Student: Which surface does this minibinder cover? The target is a DUF6314 domain-containing protein from Magnetovibrio.

Target sequence: MGRSTQGAPLNVEDLYGFLEGTWQFERKVHDTLLGQEGDCIGVAQFYANGNTLNYEEEGELTMGEIVVSTERKYLYKFIAPSMAEVRFSDGRFFHVLDLTKGMVRVEHQCGDDTYHGVYRVVEPRMWLSVWRIIGPRKSQVITTRYLRVTAN

Starting binder: MLELSDEQMLALLQMAYPDQQISPELESEPYVEYDEDGNPVDVIAVTAAVIDEDEPEIVTLKIRKKR

This is the structural model for those sequences.
Amino acid sequence: MGRSTQGAPLNVEDLYGFLEGTWQFERKVHDTLLGQEGDCIGVAQFYANGNTLNYEEEGELTMGEIVVSTERKYLYKFIAPSMAEVRFSDGRFFHVLDLTKGMVRVEHQCGDDTYHGVYRVVEPRMWLSVWRIIGPRKSQVITTRYLRVTAN
Amino acid sequence: MLELSDEQMLALLQMAYPDQQISPELESEPYVEYDEDGNPVDVIAVTAAVIDEDEPEIVTLKIRKKR
Repeated sequence: MGRSTQGAPLNVEDLYGFLEGTWQFERKVHDTLLGQEGDCIGVAQFYANGNTLNYEEEGELTMGEIVVSTERKYLYKFIAPSMAEVRFSDGRFFHVLDLTKGMVRVEHQCGDDTYHGVYRVVEPRMWLSVWRIIGPRKSQVITTRYLRVTAN
Repeated sequence: MLELSDEQMLALLQMAYPDQQISPELESEPYVEYDEDGNPVDVIAVTAAVIDEDEPEIVTLKIRKKR
């Protein structure tokens, strides 16, 4: 174990093992075009399927009196124990995830929308993501905190 | 009755599907659902195309009003 300081991200050499299982999440979505903010809470699960983790989440987004049920799916295809290609549910490439340094910056371009992401492992049972999305009709900052649910 | 502008509905779609490019051409349908206790809940179902690629994918979002 190298230097350990409060706030330093945790290196993850076995990303598959780190992610597999069930996570509770809290998410804040800030829409800077309309000046609106939504809170989303839910459950995310990484299901093992060979060298792929199937990611599925379900959540409930609230904004004032408005409530929306949400869901997302991704494929995490592992090309090494520490490295996955994250893909949309239809198989199209999104970005690479590599947390060997406990943190990574990623980017994605979708049409005229630009996505900047940061992942950070804070504790063995907690990781964060921050996405900033900028486009002609979109300007959002999305912060998600994942906390592992003890699986049996 | 739940009333939302097209801009508000687009923003909600973008919040729910933040990693997808959503068409601003929305179709919406207001209706009523009933909760587990039988109380009416105002709903708007909003449908939009995902612009990403060759064949647009369709997403639908149900927007409910809290009591």

Tutor: Mostly beta strands and their adjoining loops. The binder's first helix lies against target Val29 and Met63, the following loop reaches target Arg72 and Ile142, and its third strand pairs with the target's backbone at Val67. All structures and outcomes here are computed, not measured.

Student: How does the binder fare with Pro18Asn, Asp52Glu and Glu53Val, all in loops?

Tutor: It ranks far lower. Pro18 rests against target Arg72 and Ile142, and Asp52 forms a salt bridge with target Arg92. Either may be missed, but this candidate has no reliable placement to inspect.

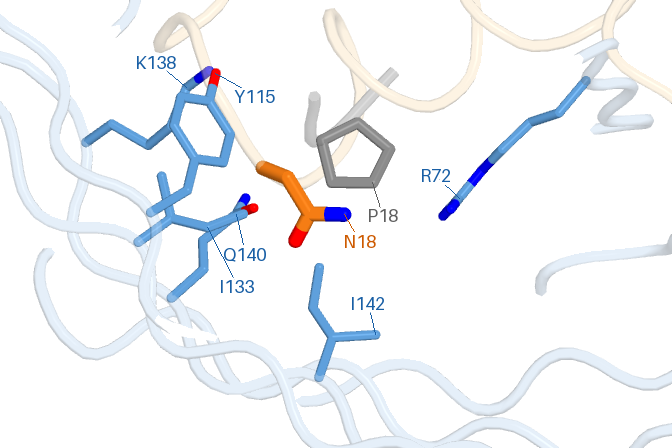
Pro18Asn, overlaid on the earlier pose near target Arg72 and Ile142, with the old side chain gray, the new orange and target residues blue. Dashes in these pictures mark polar contacts in a single prediction; the discussion ignores those that don't recur across predictions.

Student: And Leu2Ile, Gln20Tyr and Glu55Asp?

Tutor: The ranking holds steady. Loop position 20 hydrogen-bonds to target Lys138 through its backbone, which tyrosine also supplies. Position 2 only grazes the target, and 55 makes no lasting contact.

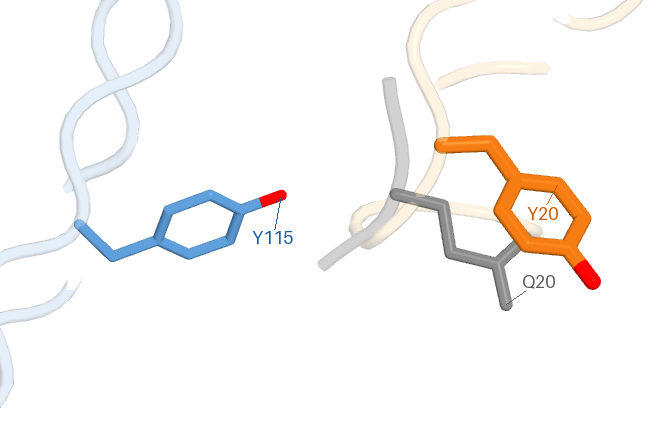
Gln20Tyr beside target Tyr115.

Student: What about Ile63Val in the third strand?

Tutor: It outperforms the starting design in silico and becomes the incumbent. Valine keeps the contact with target Val68 and adds target Ile66, although binder Lys65 loses its salt bridge to target Glu65. The smaller branched side chain may let the strand settle more snugly.

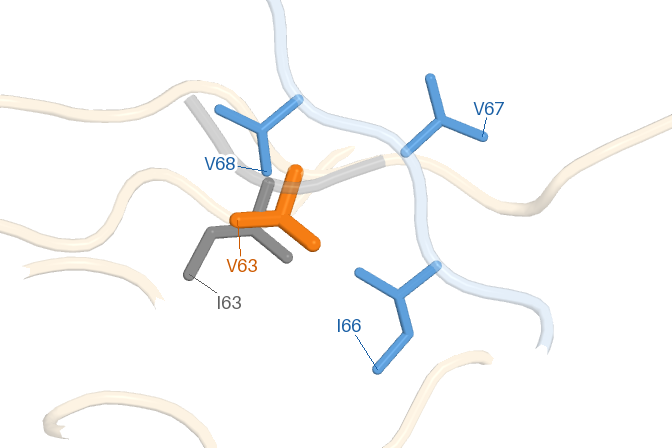
Ile63Val with target Ile66, Val67 and Val68.

Student: What do Gln8Glu, Gln20Lys and Lys65Arg do?

Tutor: The modelled interface improves, and all three carry forward. Helix position 8 still touches target Met63, Lys20 keeps the backbone bond, and Arg65 merely brushes the target. These contacts don't explain the gain.

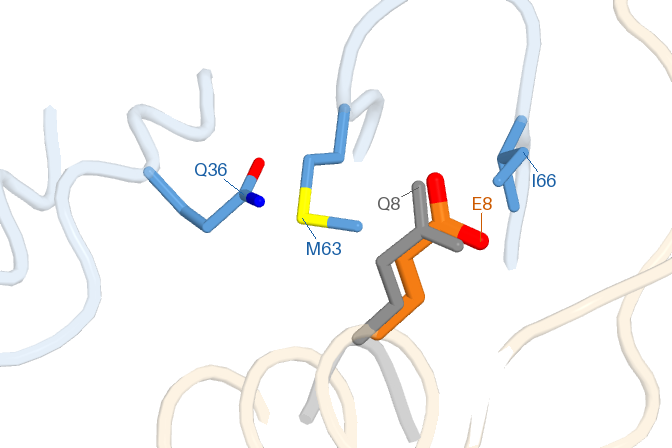
Gln8Glu near target Gln36, Met63 and Ile66.

Student: Suppose we take Glu8Gln, Pro18Phe and Leu26Ile.

Tutor: That is predicted to boost binding, giving a new incumbent. Phe18 retains proline's partners and also reaches target Arg27 and Ile133, while binder Asp19 gains a salt bridge to target Arg72. An aromatic ring suits this mix of isoleucines and long arginine side chains. It is the likeliest contributor, though not isolated: Gln8 keeps the same contact, and Ile26 has no steady one.

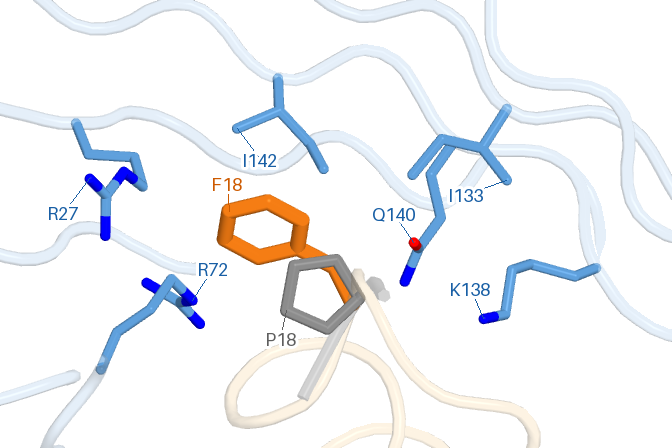
Pro18Phe among target Arg27, Arg72, Ile133 and Ile142.

Student: How about Phe18Gly, Val32Ile and Lys62Ala?

Tutor: The candidate scores below the incumbent. Glycine keeps the backbone bonds to target Tyr115 and Lys138 but loses all the ring's packing, and Asp19's salt bridge goes too. Those losses probably matter most, since strand positions 32 and 62 have little or no contact.

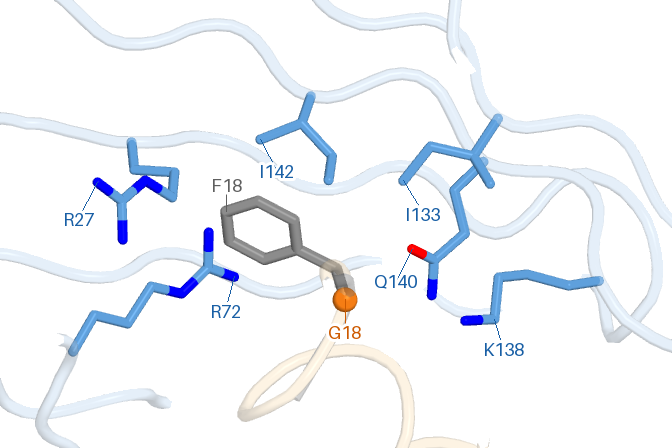
Phe18Gly with target Arg27, Arg72, Ile133 and Ile142.

Student: And Lys20Tyr, Gln21Arg and Ala49Lys?

Tutor: They underperform in silico. Yet Tyr20 adds contact with target Phe88, and Arg21 extends beyond target Cys110 to Gly111 and Asp113. Lys49, in the second strand, has no steady partner. The contacts leave the decline unexplained.

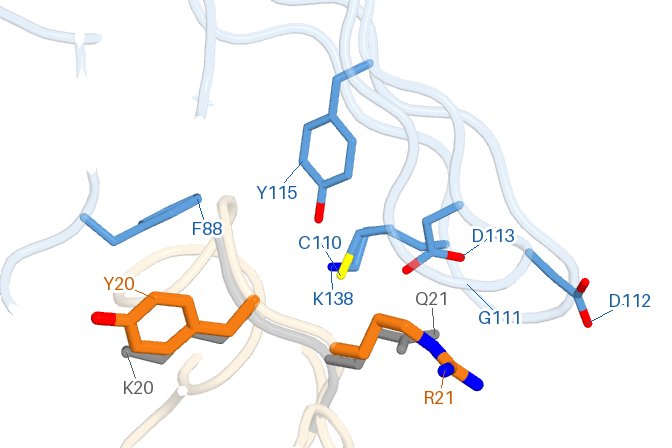
Gln21Arg and Lys20Tyr near target Phe88, Cys110, Gly111 and Asp113.

Student: What happens with Lys20Ala, Leu61Phe and Arg64Glu?

Tutor: The modelled interface deteriorates sharply. Third-strand Arg64 forms a salt bridge with target Glu60 and leans on target Val67. Glutamate keeps only the backbone pairing and brings like charges together, a plausible cause. However, Phe61 now presses on target Val68, Ala20 adds a backbone bond to target Tyr115, and several helix contacts shift, so the cause may be shared.

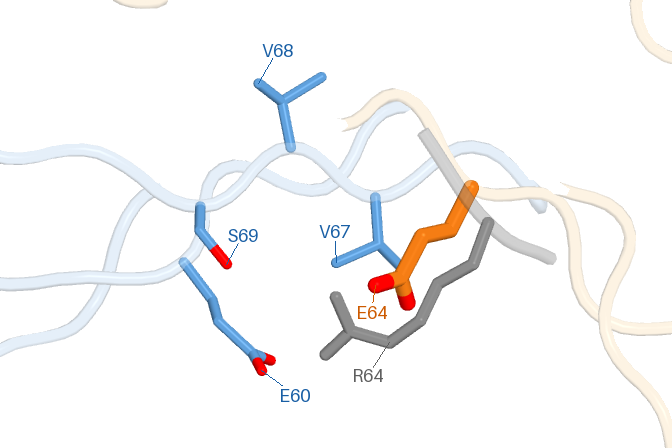
Arg64Glu with target Glu60 and Val67.

Student: What of Met15Lys, Asp52Glu and Lys66Arg?

Tutor: They rank far lower, with no dependable binding pose. In the incumbent, helix residue Met15 nestles among target Val29, Gln36, Glu37, Gly38 and Met63, where burying a charge could be costly. But Lys66 also contacts the target, and Asp52Glu appears in the earlier candidate without a reliable pose, so neither is cleared.

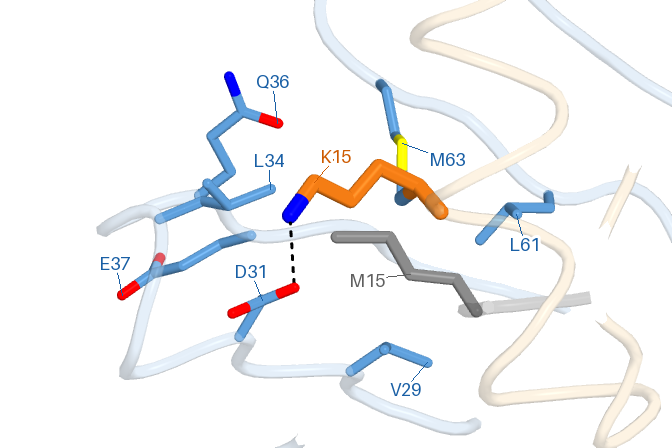
Met15Lys near target Val29, Gln36 and Met63.

Student: How do Leu12Ile, Lys20Met and Gln21Ile compare?

Tutor: They are predicted to diminish binding greatly. Ile12 keeps target Met63 and Ile66 and adds Val68, Met20 retains its backbone bond, and Ile21 still meets target Cys110. The contacts offer no explanation. Isoleucine's lower helix preference at 12, or two newly hydrophobic loop residues, might contribute.

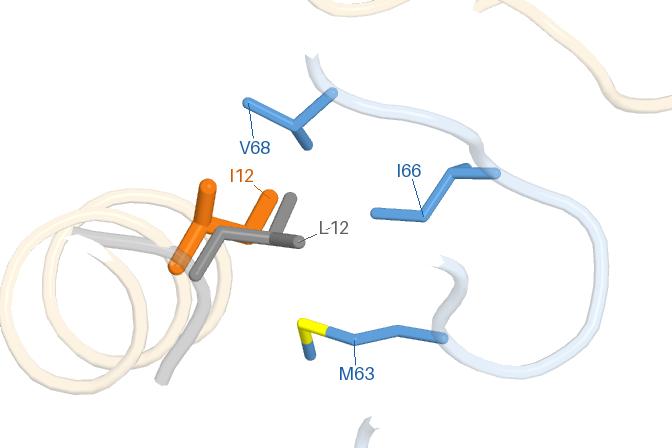
Leu12Ile with target Met63, Ile66 and Val68.

Student: And Phe18Pro, Val63Ile and Arg65Lys together?

Tutor: That combination scores far below the incumbent. Proline gives up target Arg27 and Ile133, while Ile63 touches the same residues as valine, and some helix contacts disappear. This fits a preference for the ring at 18 and valine at 63, without separating their effects.

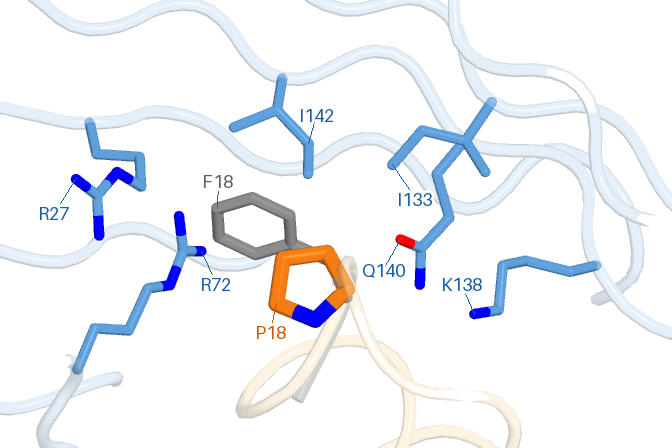
Phe18Pro near target Arg27, Arg72, Ile133 and Ile142.

Student: What does Arg65Lys do alone?

Tutor: It leaves the ranking essentially unchanged. Both side chains only skim target Glu65, so the preceding drop more likely comes from the other two mutations.

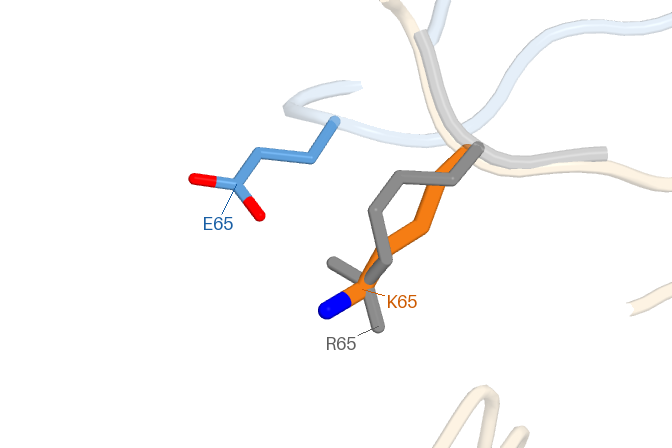
Arg65Lys beside target Glu65.

Student: And Asp54Pro, in a loop?

Tutor: It ranks level with the incumbent. Proline gains contact with target Arg92, and binder Asp52 hydrogen-bonds to the backbone of target Gly111, with no predicted benefit.

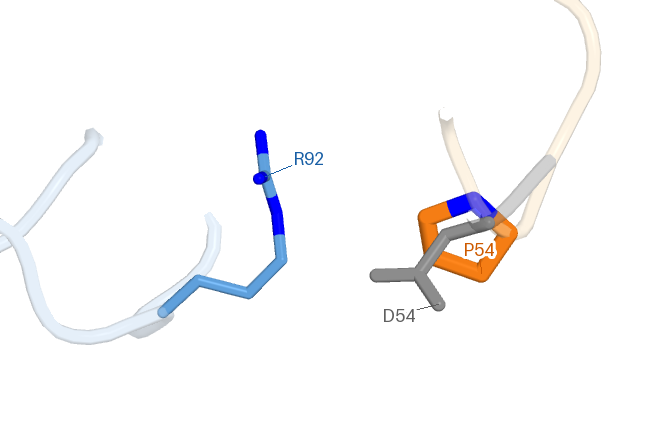
Asp54Pro beside target Arg92.

Student: What about reversing a charge with Arg65Glu?

Tutor: The modelled interface is no better or worse. The new glutamate hardly meets target Glu65 or Val67, which may be why its charge matters so little.

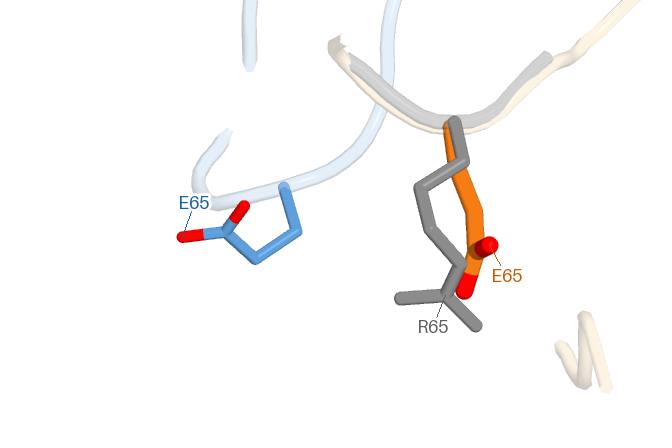
Arg65Glu beside target Glu65.

Student: How do Phe18Trp, Asp54Pro and Arg65Lys fare?

Tutor: They perform on a par with the incumbent. Tryptophan keeps target Arg72, Ile133 and Ile142, trades Arg27 for Trp131, and loses the backbone bond to Lys138. The other mutations are each neutral alone, so the site seems to accept either ring.

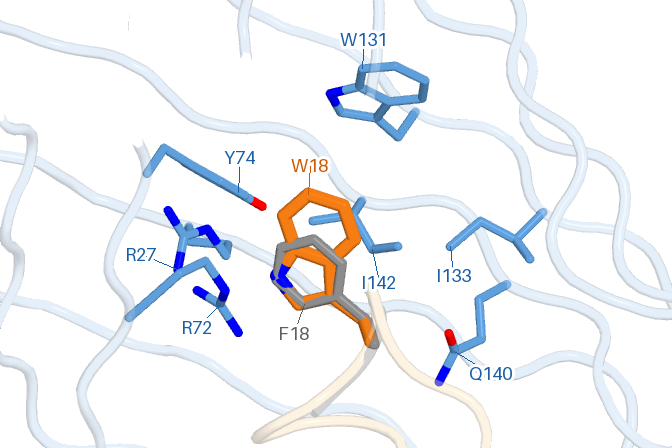
Phe18Trp among target Arg72, Trp131, Ile133 and Ile142.

Student: And Met9Lys, Glu57Lys and Arg65Lys?

Tutor: Predicted binding stays about the same. Helix position 9 and strand position 57 have no persistent target contact before or after, and 65 remains peripheral.

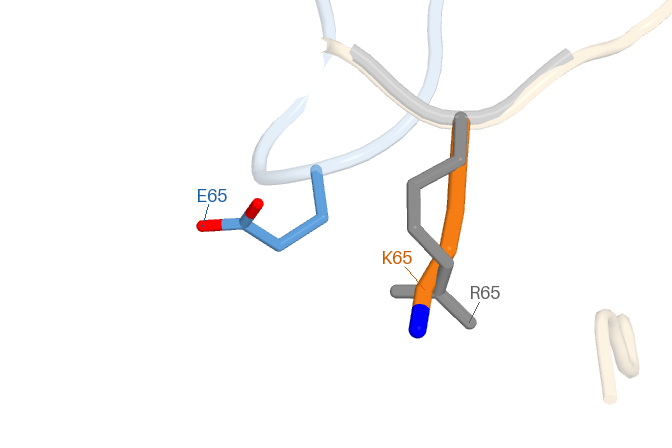
Arg65Lys with target Glu65.

Student: What does Gln21Thr change?

Tutor: The ranking hardly moves. Threonine replaces packing against target Cys110 with hydrogen bonds to that residue's backbone and to target Asp113. Such bonds may do little more than replace those made with water.

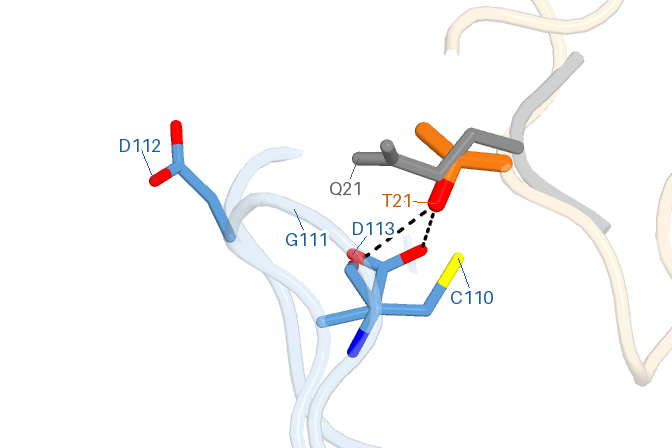
Gln21Thr near target Cys110 and Asp113.

Student: Which design is best overall?

Tutor: The incumbent carrying Pro18Phe, Gln20Lys, Leu26Ile, Ile63Val and Lys65Arg, with position 8 back to glutamine. It ranks far above the start, and its interface is confidently predicted.

Its sequence is: MLELSDEQMLALLQMAYFDKQISPEIESEPYVEYDEDGNPVDVIAVTAAVIDEDEPEIVTLKVRRKR

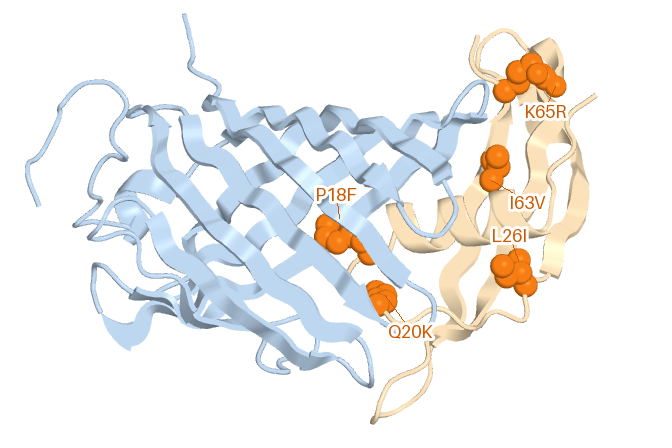
The final complex, with the target pale blue, the binder pale orange and side chains that differ from the start as orange spheres.

Student: So what does this target want from a binder?

Tutor: The predictions favor an aromatic ring at binder position 18, against target Arg72, Ile133 and Ile142, with Asp19 alongside to pair with that arginine. In the helix, they favor keeping hydrophobic Leu12 and Met15 against target Met63 and its neighbors. In the third strand, they favor compact Val63 beside target Ile66 and Val68, positive Arg64 facing target Glu60, and backbone pairing through positions 64 and 66. Only Ile63Val is an isolated gain; the other preferences are inferred from combined mutations and contacts.

Binder position 65 tolerates either charge. The predictions suggest avoiding a small residue at 18, a charge at 15 or an acid at 64, and treating Asp52Glu and the combination of Leu12Ile, Lys20Met and Gln21Ile with caution. Extra contacts around positions 21 and 54 bring no predicted gain.